A binder for this site on a DUF3859 domain-containing protein from Xanthomonadales has a mixed chemical problem to solve. Strands, loops and a short helix present greasy side chains among charged ones, along with backbone groups that need hydrogen-bond partners. Any water the binder displaces has to be replaced with something suitable.

The target sequence is: MSSIPLAAIKWHDLPASDIRIAETGISLVIAPYNEASCSYEPRVLRITNAQTISFNMTGTVSAKDLSSMEISTFTYSTAPSGRITGTIGLLPGQAGFWELSFSDAQWELTDA

The starting binder, a 112-residue nanobody, is: EVQLVESGGGLVQAGGSLRLSCVASGIDVSIILMAWYRQPPGNERDWVATIWRSKEYYADSVKGRFTVSRDNAKNTLYLQMNSLEPEDTATYYCWDLLDTIWGQGTLVTVSS

Predicted structure:
């Protein structure tokens, strides 16, 4: 199946899990809620072949807080090629903040 | 399947040093964001250190005394703990990102 459009997702406050951050790419599972079906619909976001990937963190995050990770923001711009440059802000708990940045990357959003 | 096995814990006098090891399989520690957490007796798991490429992040309580590192050839993450204090007594866990399944860890006991 083809990738789901990024614009189809409301990213703010979206539950996030299974986050992997590597030089080769970023992947994470999001769980948008579908009100019509009263169910969560897990999706896998993959960012690959980026020119750069960076990670920053501030504050501390207890192990308990990691189970309640949410996307704060996802901002991006799309090149004519379809590649994206952007930043994902993550709230790993009450006092912490993680920032994932990438440039000129391929992306895919598929069913989990 | 990802497996993380911690070792190197033991009983040490205050002011002493220990090096903990985390041997990984199913992931490549050289390219993944990795972390150490610890759980003091009767308390929640607290964040200790995070390593991403050449960046190292430390909790204030261990900064200057602990060093996180890795040996890519052995797919192993390390935590060098110097100037140990009784308050460092805890079970130490390595972690590859938001996986809520924790292994057995390795116990460090610091006596006064």
């Amino acid at each position: 199946m083809s990738s789901i459009p990024l614009a189809a997702i409301k990213w703010h406050d979206l539950p996030a899990s299974d986050i992997r951050i590597a030089e080769t790419g970023i992947s994470l599972v999001i769980a948008p809620y579908n009100e019509a079906s009263c169910s969560y619909e897990p999706r896998v976001l993959r960012i690959t072949n980026a020119q750069t990937i960076s990670f920053n963190m501030t504050g501390t995050v207890s192990a308990k807080d990691l189970s309640s990770m949410e996307i704060s923001t996802f901002t991006y711009s799309t090149a004519p090629s379809g590649r994206i440059t952007g930043t994902i802000g993550l709230l790993p708990g009450q006092a912490g903040f993680w920032e994932l940045s990438f440039s000129d990357a391929q992306w895919e959003l598929t069913d989990a | 399947e990802v497996q993380l096995v911690e070792s190197g814990g033991g009983l040490v006098q205050a002011g002493g040093s220990l090096r903990l090891s985390c041997v990984a399989s199913g992931i490549d520690v050289s390219i993944i964001l990795m972390a150490w957490y610890r759980q003091p007796p009767g308390n929640e798991r607290d964040w200790v250190a995070t390593i991403w490429r050449s960046k190292e992040y430390y909790a204030d309580s261990v900064k200057g005394r602990f060093t996180v590192s890795r040996d890519n050839a052995k797919n192993t993450l390390y935590l060098q703990m110097n100037s140990l204090e009784p308050e460092d007594t805890a079970t130490y866990y390595c972690w590859d990102l938001l996986d809520t399944i924790w292994g057995q860890g390795t116990l460090v006991t610091v006596s006064s």

Numbering runs sequentially along each chain and follows no antibody scheme. All structures and binding changes here are computed from predicted interfaces, and none is measured.

At the start, CDR1 hydrogen-bonds to the backbone of the target's Ile21 and Glu23, while CDR2 covers its Phe55 to Met57 strand. CDR3 and the framework meet the target's Trp98 and the helix holding Ala63, Lys64 and Leu66. Each mutant is made from, and compared with, the best design so far: the incumbent.

## Mutant 1: Thr100Ile

The binder's Thr100, in CDR3, has no steady contact with the target. Thr100Ile appears detrimental to predicted binding. The model cannot place the mutant reliably, and with no contact to lose, the cause is unclear. The starting design stays.

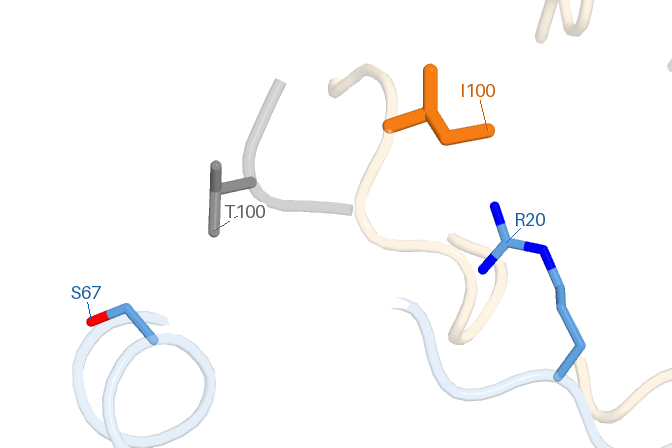
Thr100Ile laid onto the incumbent's pose near the target's Arg20 and Ser67, with the old side chain gray, the new one orange and target residues blue. The close-ups each come from a single predicted structure, whose polar contacts are dashed; the text counts only contacts that most of the models share.

## Mutant 2: Ile31Leu + Tyr57Trp + Leu97Phe

The binder's Ile31 rests against the target's Glu23, their backbones hydrogen-bonded. Tyr57 lies on the target's Phe55 and Met57 and hydrogen-bonds to Asn56 and the Phe55 backbone, while Leu97 touches the target's Trp98. As far as modelled binding goes, this trio is beneficial, and all three mutations carry forward.

Leu31 keeps the old contacts. Trp57 spreads across the target's Phe55, Asn56 and Met57, keeping the Asn56 bond and moving its backbone bond to Met57. Phe97 reaches the target's Leu66 as well as Trp98. Elsewhere, the binder's Tyr37 gains a bond to the target's Val61 backbone, and its Lys55 loses one to the Phe55 backbone. Larger rings plausibly bury more nonpolar surface, though this mutant cannot apportion the credit.

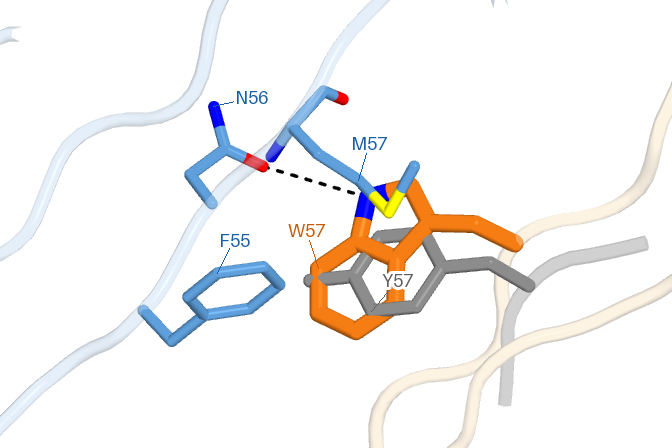
Tyr57Trp beside the target's Phe55, Asn56 and Met57.

## Mutant 3: Leu33Phe + Lys55Glu + Leu98Ile

The binder's Leu33 sits against the target's Ile21 and Phe55, with a backbone bond to Ile21. Lys55 grazes the target's Phe55 and Asn56, and Leu98 leans on its Arg20. I flag this combination as probably far looser than the incumbent in the model. No dependable pose emerges. A ring at 33 may crowd the interface, but the charge reversal and the altered branching could also matter.

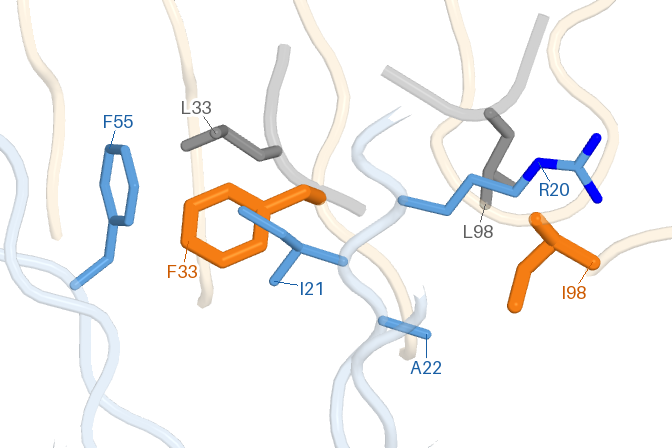
Leu33Phe and Leu98Ile with the target's Arg20, Ile21, Ala22 and Phe55.

## Mutant 4: Ile32Val

The binder's Ile32 only brushes the target's Ile21 and Ala22. Here's my read on Ile32Val: probably a large gain in predicted affinity, making this the new incumbent.

Val32 touches the same residues just as lightly. The binder's Leu98 gains a backbone hydrogen bond to the target's Arg20, while Trp52 loses contact with Ile21. Trimming a methyl group may let the neighboring loops settle, but the contacts hardly explain so large an effect.

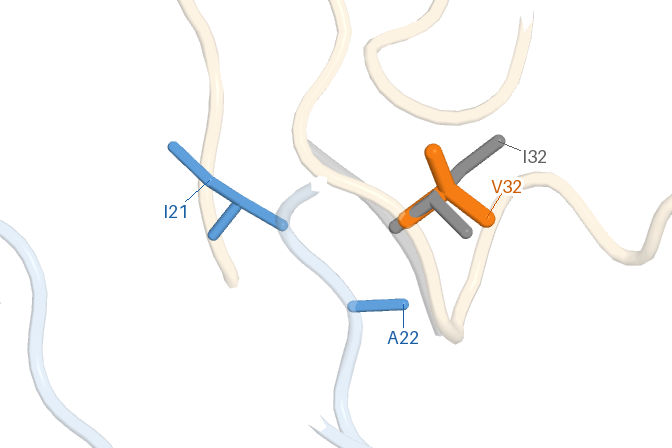
Ile32Val next to the target's Ile21 and Ala22.

## Mutant 5: Leu98Gln + Thr100Arg

The binder's Leu98 now rests on the target's Ala22 and bonds to Arg20 through its backbone; Thr100 skims the target's Asp18. With Leu98Gln + Thr100Arg, computed affinity falls sharply, and the binding geometry becomes uncertain. Glutamine gives up a nonpolar contact, and arginine puts positive charge near the target's Arg20. Either could be responsible.

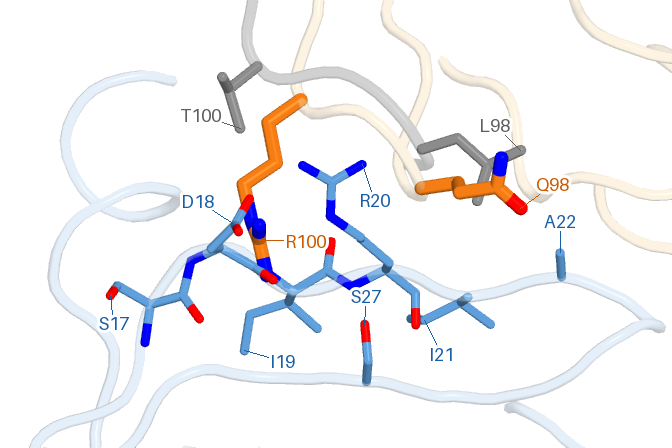
Leu98Gln and Thr100Arg overlaid on the incumbent's pose, with the target's Ser17 to Ala22 and Ser27.

## Mutant 6: Leu31His + Thr50Asp + Lys55Gln

The binder's Leu31 holds the target's Glu23, Thr50 touches its Met57, and Lys55 lightly meets its Phe55 and Asn56. These mutations appear strongly detrimental to predicted binding. The model finds no convincing placement. Burying aspartate against methionine would be costly, which makes Thr50Asp a suspect, though it is not tested alone.

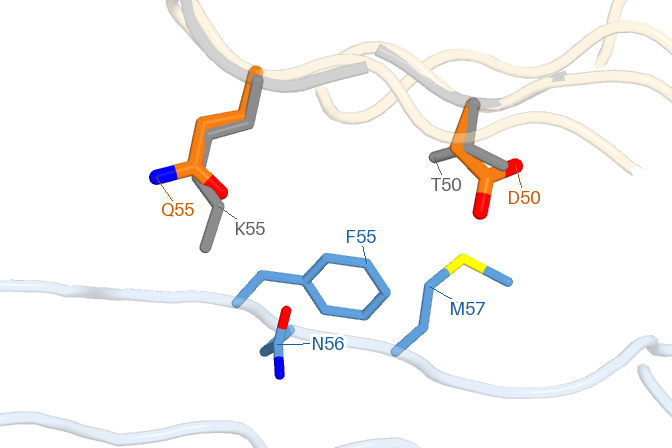
Thr50Asp and Lys55Gln set onto the incumbent's pose by the target's Phe55, Asn56 and Met57.

## Mutant 7: Leu33Ile

The binder's Leu33 combines a backbone bond to the target's Ile21 with side-chain contact on Ile21 and Phe55. As far as computed binding goes, Leu33Ile is severely detrimental.

Ile33 still touches both residues, but the backbone bond disappears. The binder's Phe97 also loses its own backbone bond to Ile21 and its contact with Leu66, and Trp47 leaves the target's Thr60. Leu98 picks up contact with the target's Arg20. These side chains are isomers, so shape is the likely issue: branching next to the backbone may disturb the pairing of the chains.

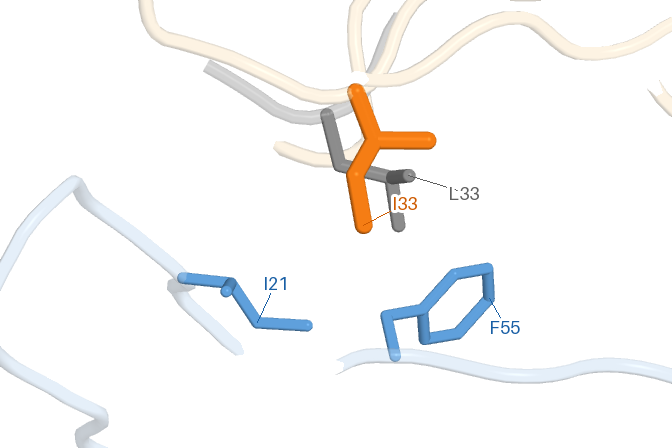
Leu33Ile against the target's Ile21 and Phe55.

## Mutant 8: Val32Met + Leu98Glu

The binder's Val32 makes glancing contact with the target's Ile21 and Ala22, while Leu98 engages its Arg20 and Ala22. I flag this pair as probably much looser than the incumbent by prediction. It yields no trustworthy pose, despite offering an acid near Arg20. Methionine may be too long, or glutamate too polar beside Ala22.

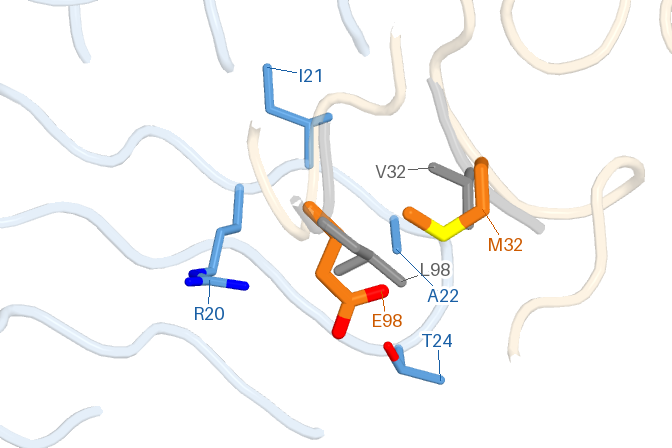
Val32Met and Leu98Glu superimposed on the incumbent's pose near the target's Arg20, Ile21, Ala22 and Thr24.

## Mutant 9: Leu31Tyr + Trp52Leu

The binder's Leu31 lies against the target's Glu23, and Trp52 spans its Ala22, Glu23 and Phe55. My read on this pair: probably a large loss in modelled affinity. The complex is no longer well defined. Leucine likely covers too little of the surface under the indole ring, although the bulkier Tyr31 may contribute.

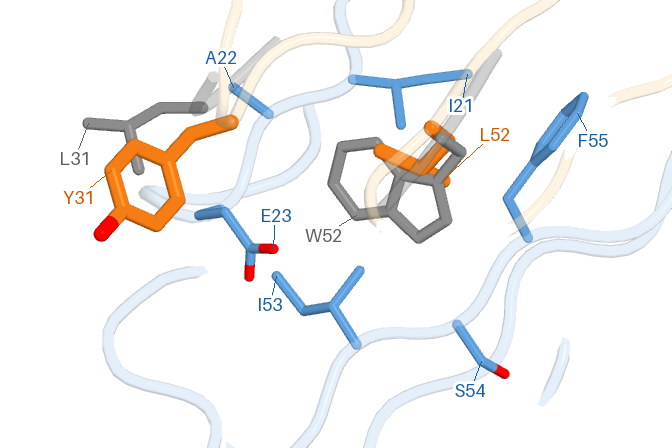
Leu31Tyr and Trp52Leu placed on the incumbent's pose, with the target's Ile21 to Glu23 and Ile53 to Phe55.

## Mutant 10: Phe97Arg + Thr100Met

The binder's Phe97 pairs with the target's Ile21 backbone and sets its ring against Leu66 and Trp98. Thr100 is in faint contact with the target's Asp18. With these two mutations, predicted affinity drops steeply, and no reliable arrangement is found. A charge in that hydrophobic patch is the likelier cause, but Met100 is not ruled out.

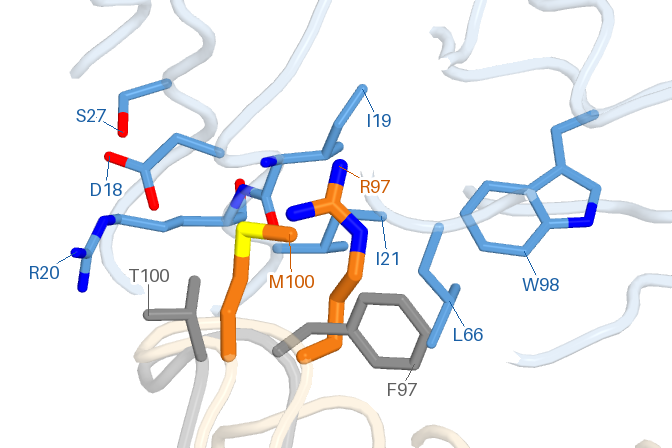
Phe97Arg and Thr100Met laid onto the incumbent's pose among the target's Asp18 to Ile21, Ser27, Leu66 and Trp98.

## Mutant 11: Trp52Ser

The binder's Trp52 bridges two target strands, touching Ala22 on one and Phe55 on the other, as well as Glu23. Trp52Ser appears highly detrimental to computed binding. The model cannot settle on a pose. This single change suggests that the broad ring matters, since serine has almost no surface to offer in its place.

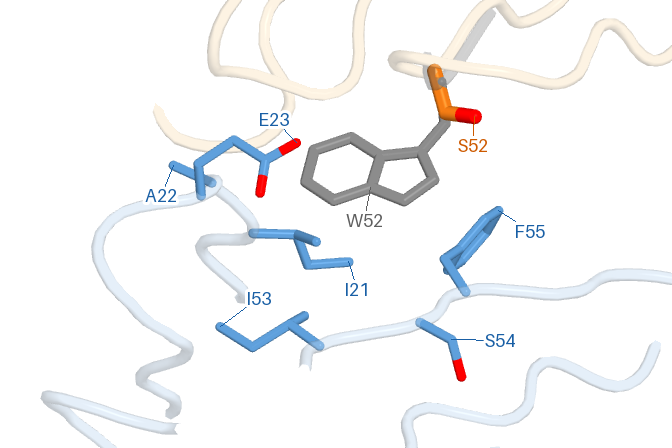
Trp52Ser overlaid on the incumbent's pose beside the target's Ile21 to Glu23 and Ile53 to Phe55.

## Mutant 12: Phe97Asp

The binder's Phe97 ring nestles against the target's Leu66 and Trp98. As far as predicted binding goes, Phe97Asp is very detrimental, leaving the docking unresolved. Aspartate is short and strongly hydrated, so it would probably pay to shed water here while filling little of the space.

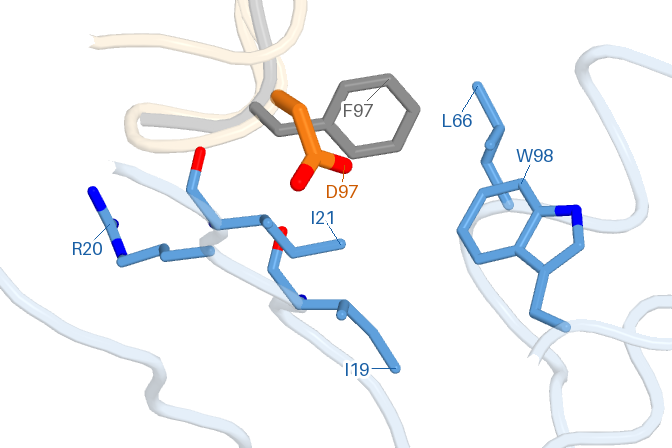
Phe97Asp set onto the incumbent's pose, with the target's Ile19 to Ile21, Leu66 and Trp98.

## Mutant 13: Leu33Thr

The binder's Leu33 reaches the target's Ile21 and Phe55. I flag Leu33Thr as probably far looser than the incumbent in the calculation. No credible pose remains. Threonine shares isoleucine's branching near the backbone and is also shorter and more polar, reinforcing the idea that this spot suits leucine's shape.

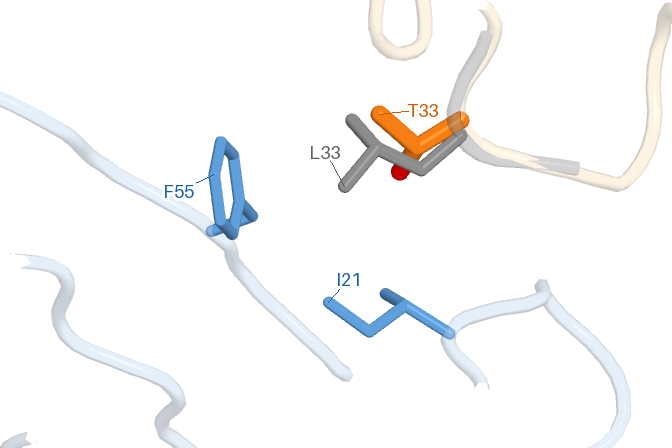
Leu33Thr superimposed on the incumbent's pose by the target's Ile21 and Phe55.

## Mutant 14: Phe97Leu

This mutation restores the starting residue where the binder's Phe97 meets the target's Leu66 and Trp98. Here's my read on Phe97Leu: probably a major loss in predicted affinity. The model loses confidence in the complex. Being hydrophobic is apparently not enough, and the ring's reach to Leu66 may be what counts. Phe97 thus matters in the present design and plausibly contributed to mutant 2's gain.

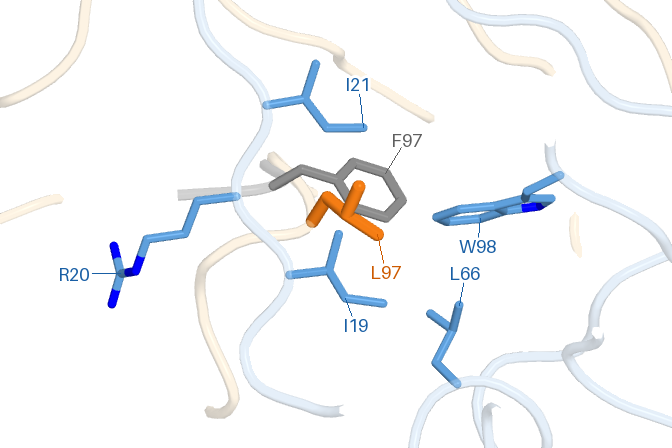
Phe97Leu with the target's Ile19 to Ile21, Leu66 and Trp98.

## Mutant 15: Phe97Val + Asp99Arg + Thr100Ser

Beyond the binder's Phe97, with its hold on the target's Ile21, Leu66 and Trp98, Asp99 and Thr100 just skim the target's Arg20 and Asp18, respectively. With this trio, modelled affinity falls heavily, and placement is uncertain. Losing the ring could suffice, given the earlier results, so little can be inferred about the other two mutations.

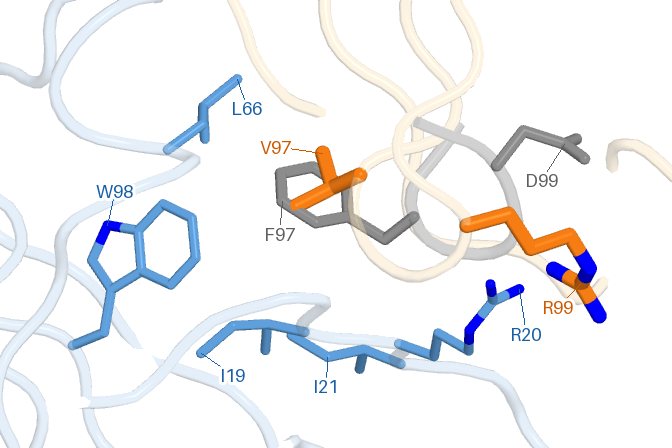
Phe97Val and Asp99Arg placed on the incumbent's pose near the target's Ile19 to Ile21, Leu66 and Trp98.

## Mutant 16: Leu98Phe

The binder's Leu98 contacts the target's Ala22 and makes a backbone bond to Arg20. Leu98Phe appears detrimental to predicted binding, so leucine stays. Phe98 keeps both interactions and also lies against Arg20, while the binder's Trp52 regains the target's Ile21. The contacts do not explain the loss: touching more of the target need not mean fitting it better.

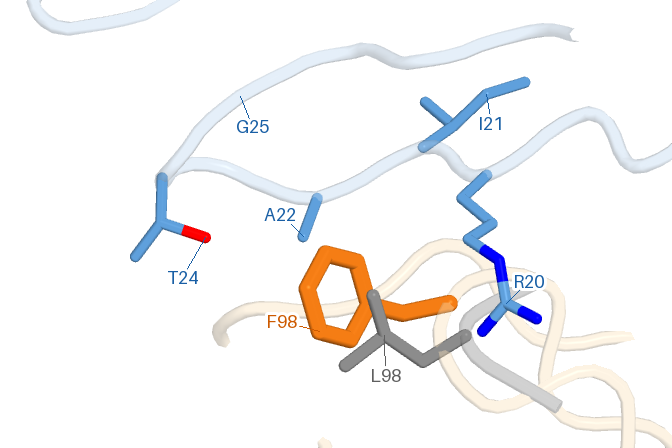
Leu98Phe beside the target's Arg20, Ile21, Ala22, Thr24 and Gly25.

## Mutant 17: Trp95Phe + Thr100Ile

The binder's Trp95 rests on the target's Leu66, and Thr100 scarcely reaches its Asp18. As far as computed binding goes, this pair is beneficial and becomes the incumbent.

Phe95 keeps the Leu66 contact with a smaller ring, and Ile100 now lies against the target's Asp18 and Arg20, presumably along their carbon stems. Yet Thr100Ile alone hurt the starting design. Its value may depend on Phe95 or the intervening mutations, or Phe95 may supply the whole gain.

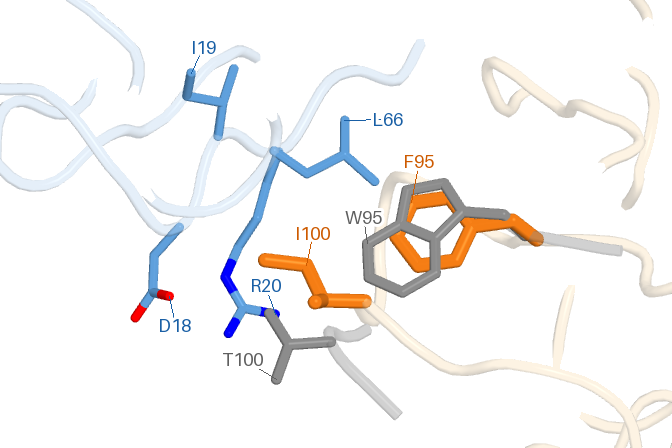
Trp95Phe and Thr100Ile with the target's Asp18, Ile19, Arg20 and Leu66.

## Mutant 18: Leu31Asp + Val32Leu + Trp52Met

The binder's Leu31 adjoins the target's Glu23, Val32 brushes its Ile21 and Ala22, and Trp52 covers its Ala22, Glu23 and Phe55. I flag this set as probably much looser than the incumbent in the model. It has no well-supported pose. Placing an acid beside Glu23, enlarging position 32 and removing the indole are all plausible causes.

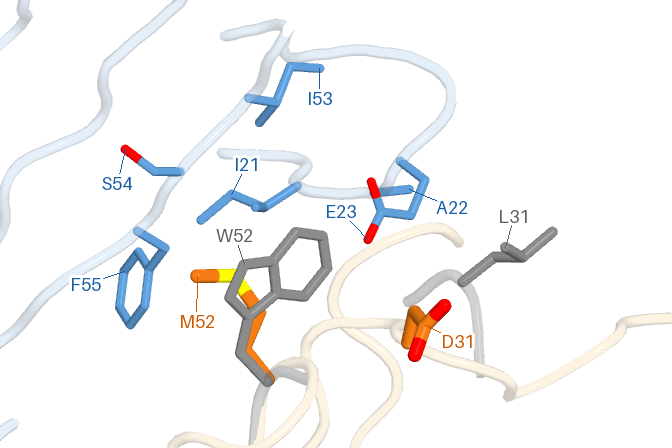
Leu31Asp and Trp52Met laid onto the incumbent's pose by the target's Ile21 to Glu23 and Ile53 to Phe55.

## What this target wants

The best design overall is mutant 17, carrying Ile31Leu + Ile32Val + Tyr57Trp + Trp95Phe + Leu97Phe + Thr100Ile. It is predicted to bind far better than the start, with a confidently modelled interface.

Its sequence is: EVQLVESGGGLVQAGGSLRLSCVASGIDVSLVLMAWYRQPPGNERDWVATIWRSKEWYADSVKGRFTVSRDNAKNTLYLQMNSLEPEDTATYYCFDFLDIIWGQGTLVTVSS

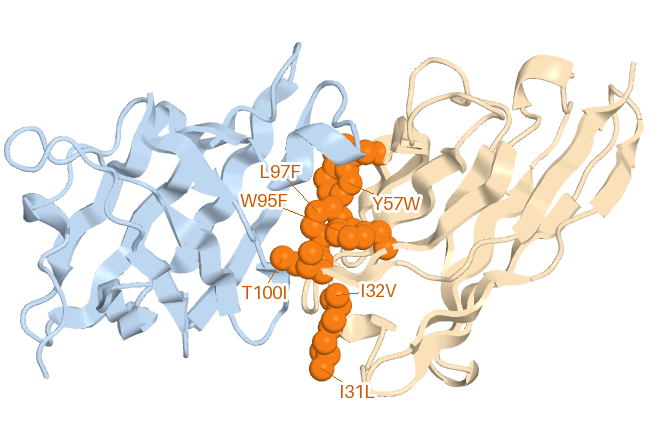
The final complex, with the target pale blue, the binder pale orange and side chains that differ from the start as orange spheres.

The predictions favor backbone pairing supported by closely fitted hydrophobic side chains. Binder positions 31, 33, 97 and 98 hydrogen-bond through their backbones along the target's Arg20 to Glu23. Single mutations give the clearest preferences: leucine at 33 against the target's Ile21 and Phe55, tryptophan at 52 across its two strands, and phenylalanine at 97 against its Leu66 and Trp98. Valine is favored over isoleucine at 32, and leucine over phenylalanine at 98.

The binder's Leu31, Trp57, Phe95 and Ile100 are supported only in combination. Its Tyr37, Arg45, Trp47 and Trp102 cover the target's Met57 to Leu66 region, while Glu44 and Arg53 form salt bridges with the target's Lys64 and Glu23. Those six binder positions were never varied.

The predictions argue against branching next to the backbone at 33, shrinking the rings at 52 or 97, and putting charge on the hydrophobic patch. They also favor checking any mutation again in the design that will carry it, because its effect may change with its neighbors.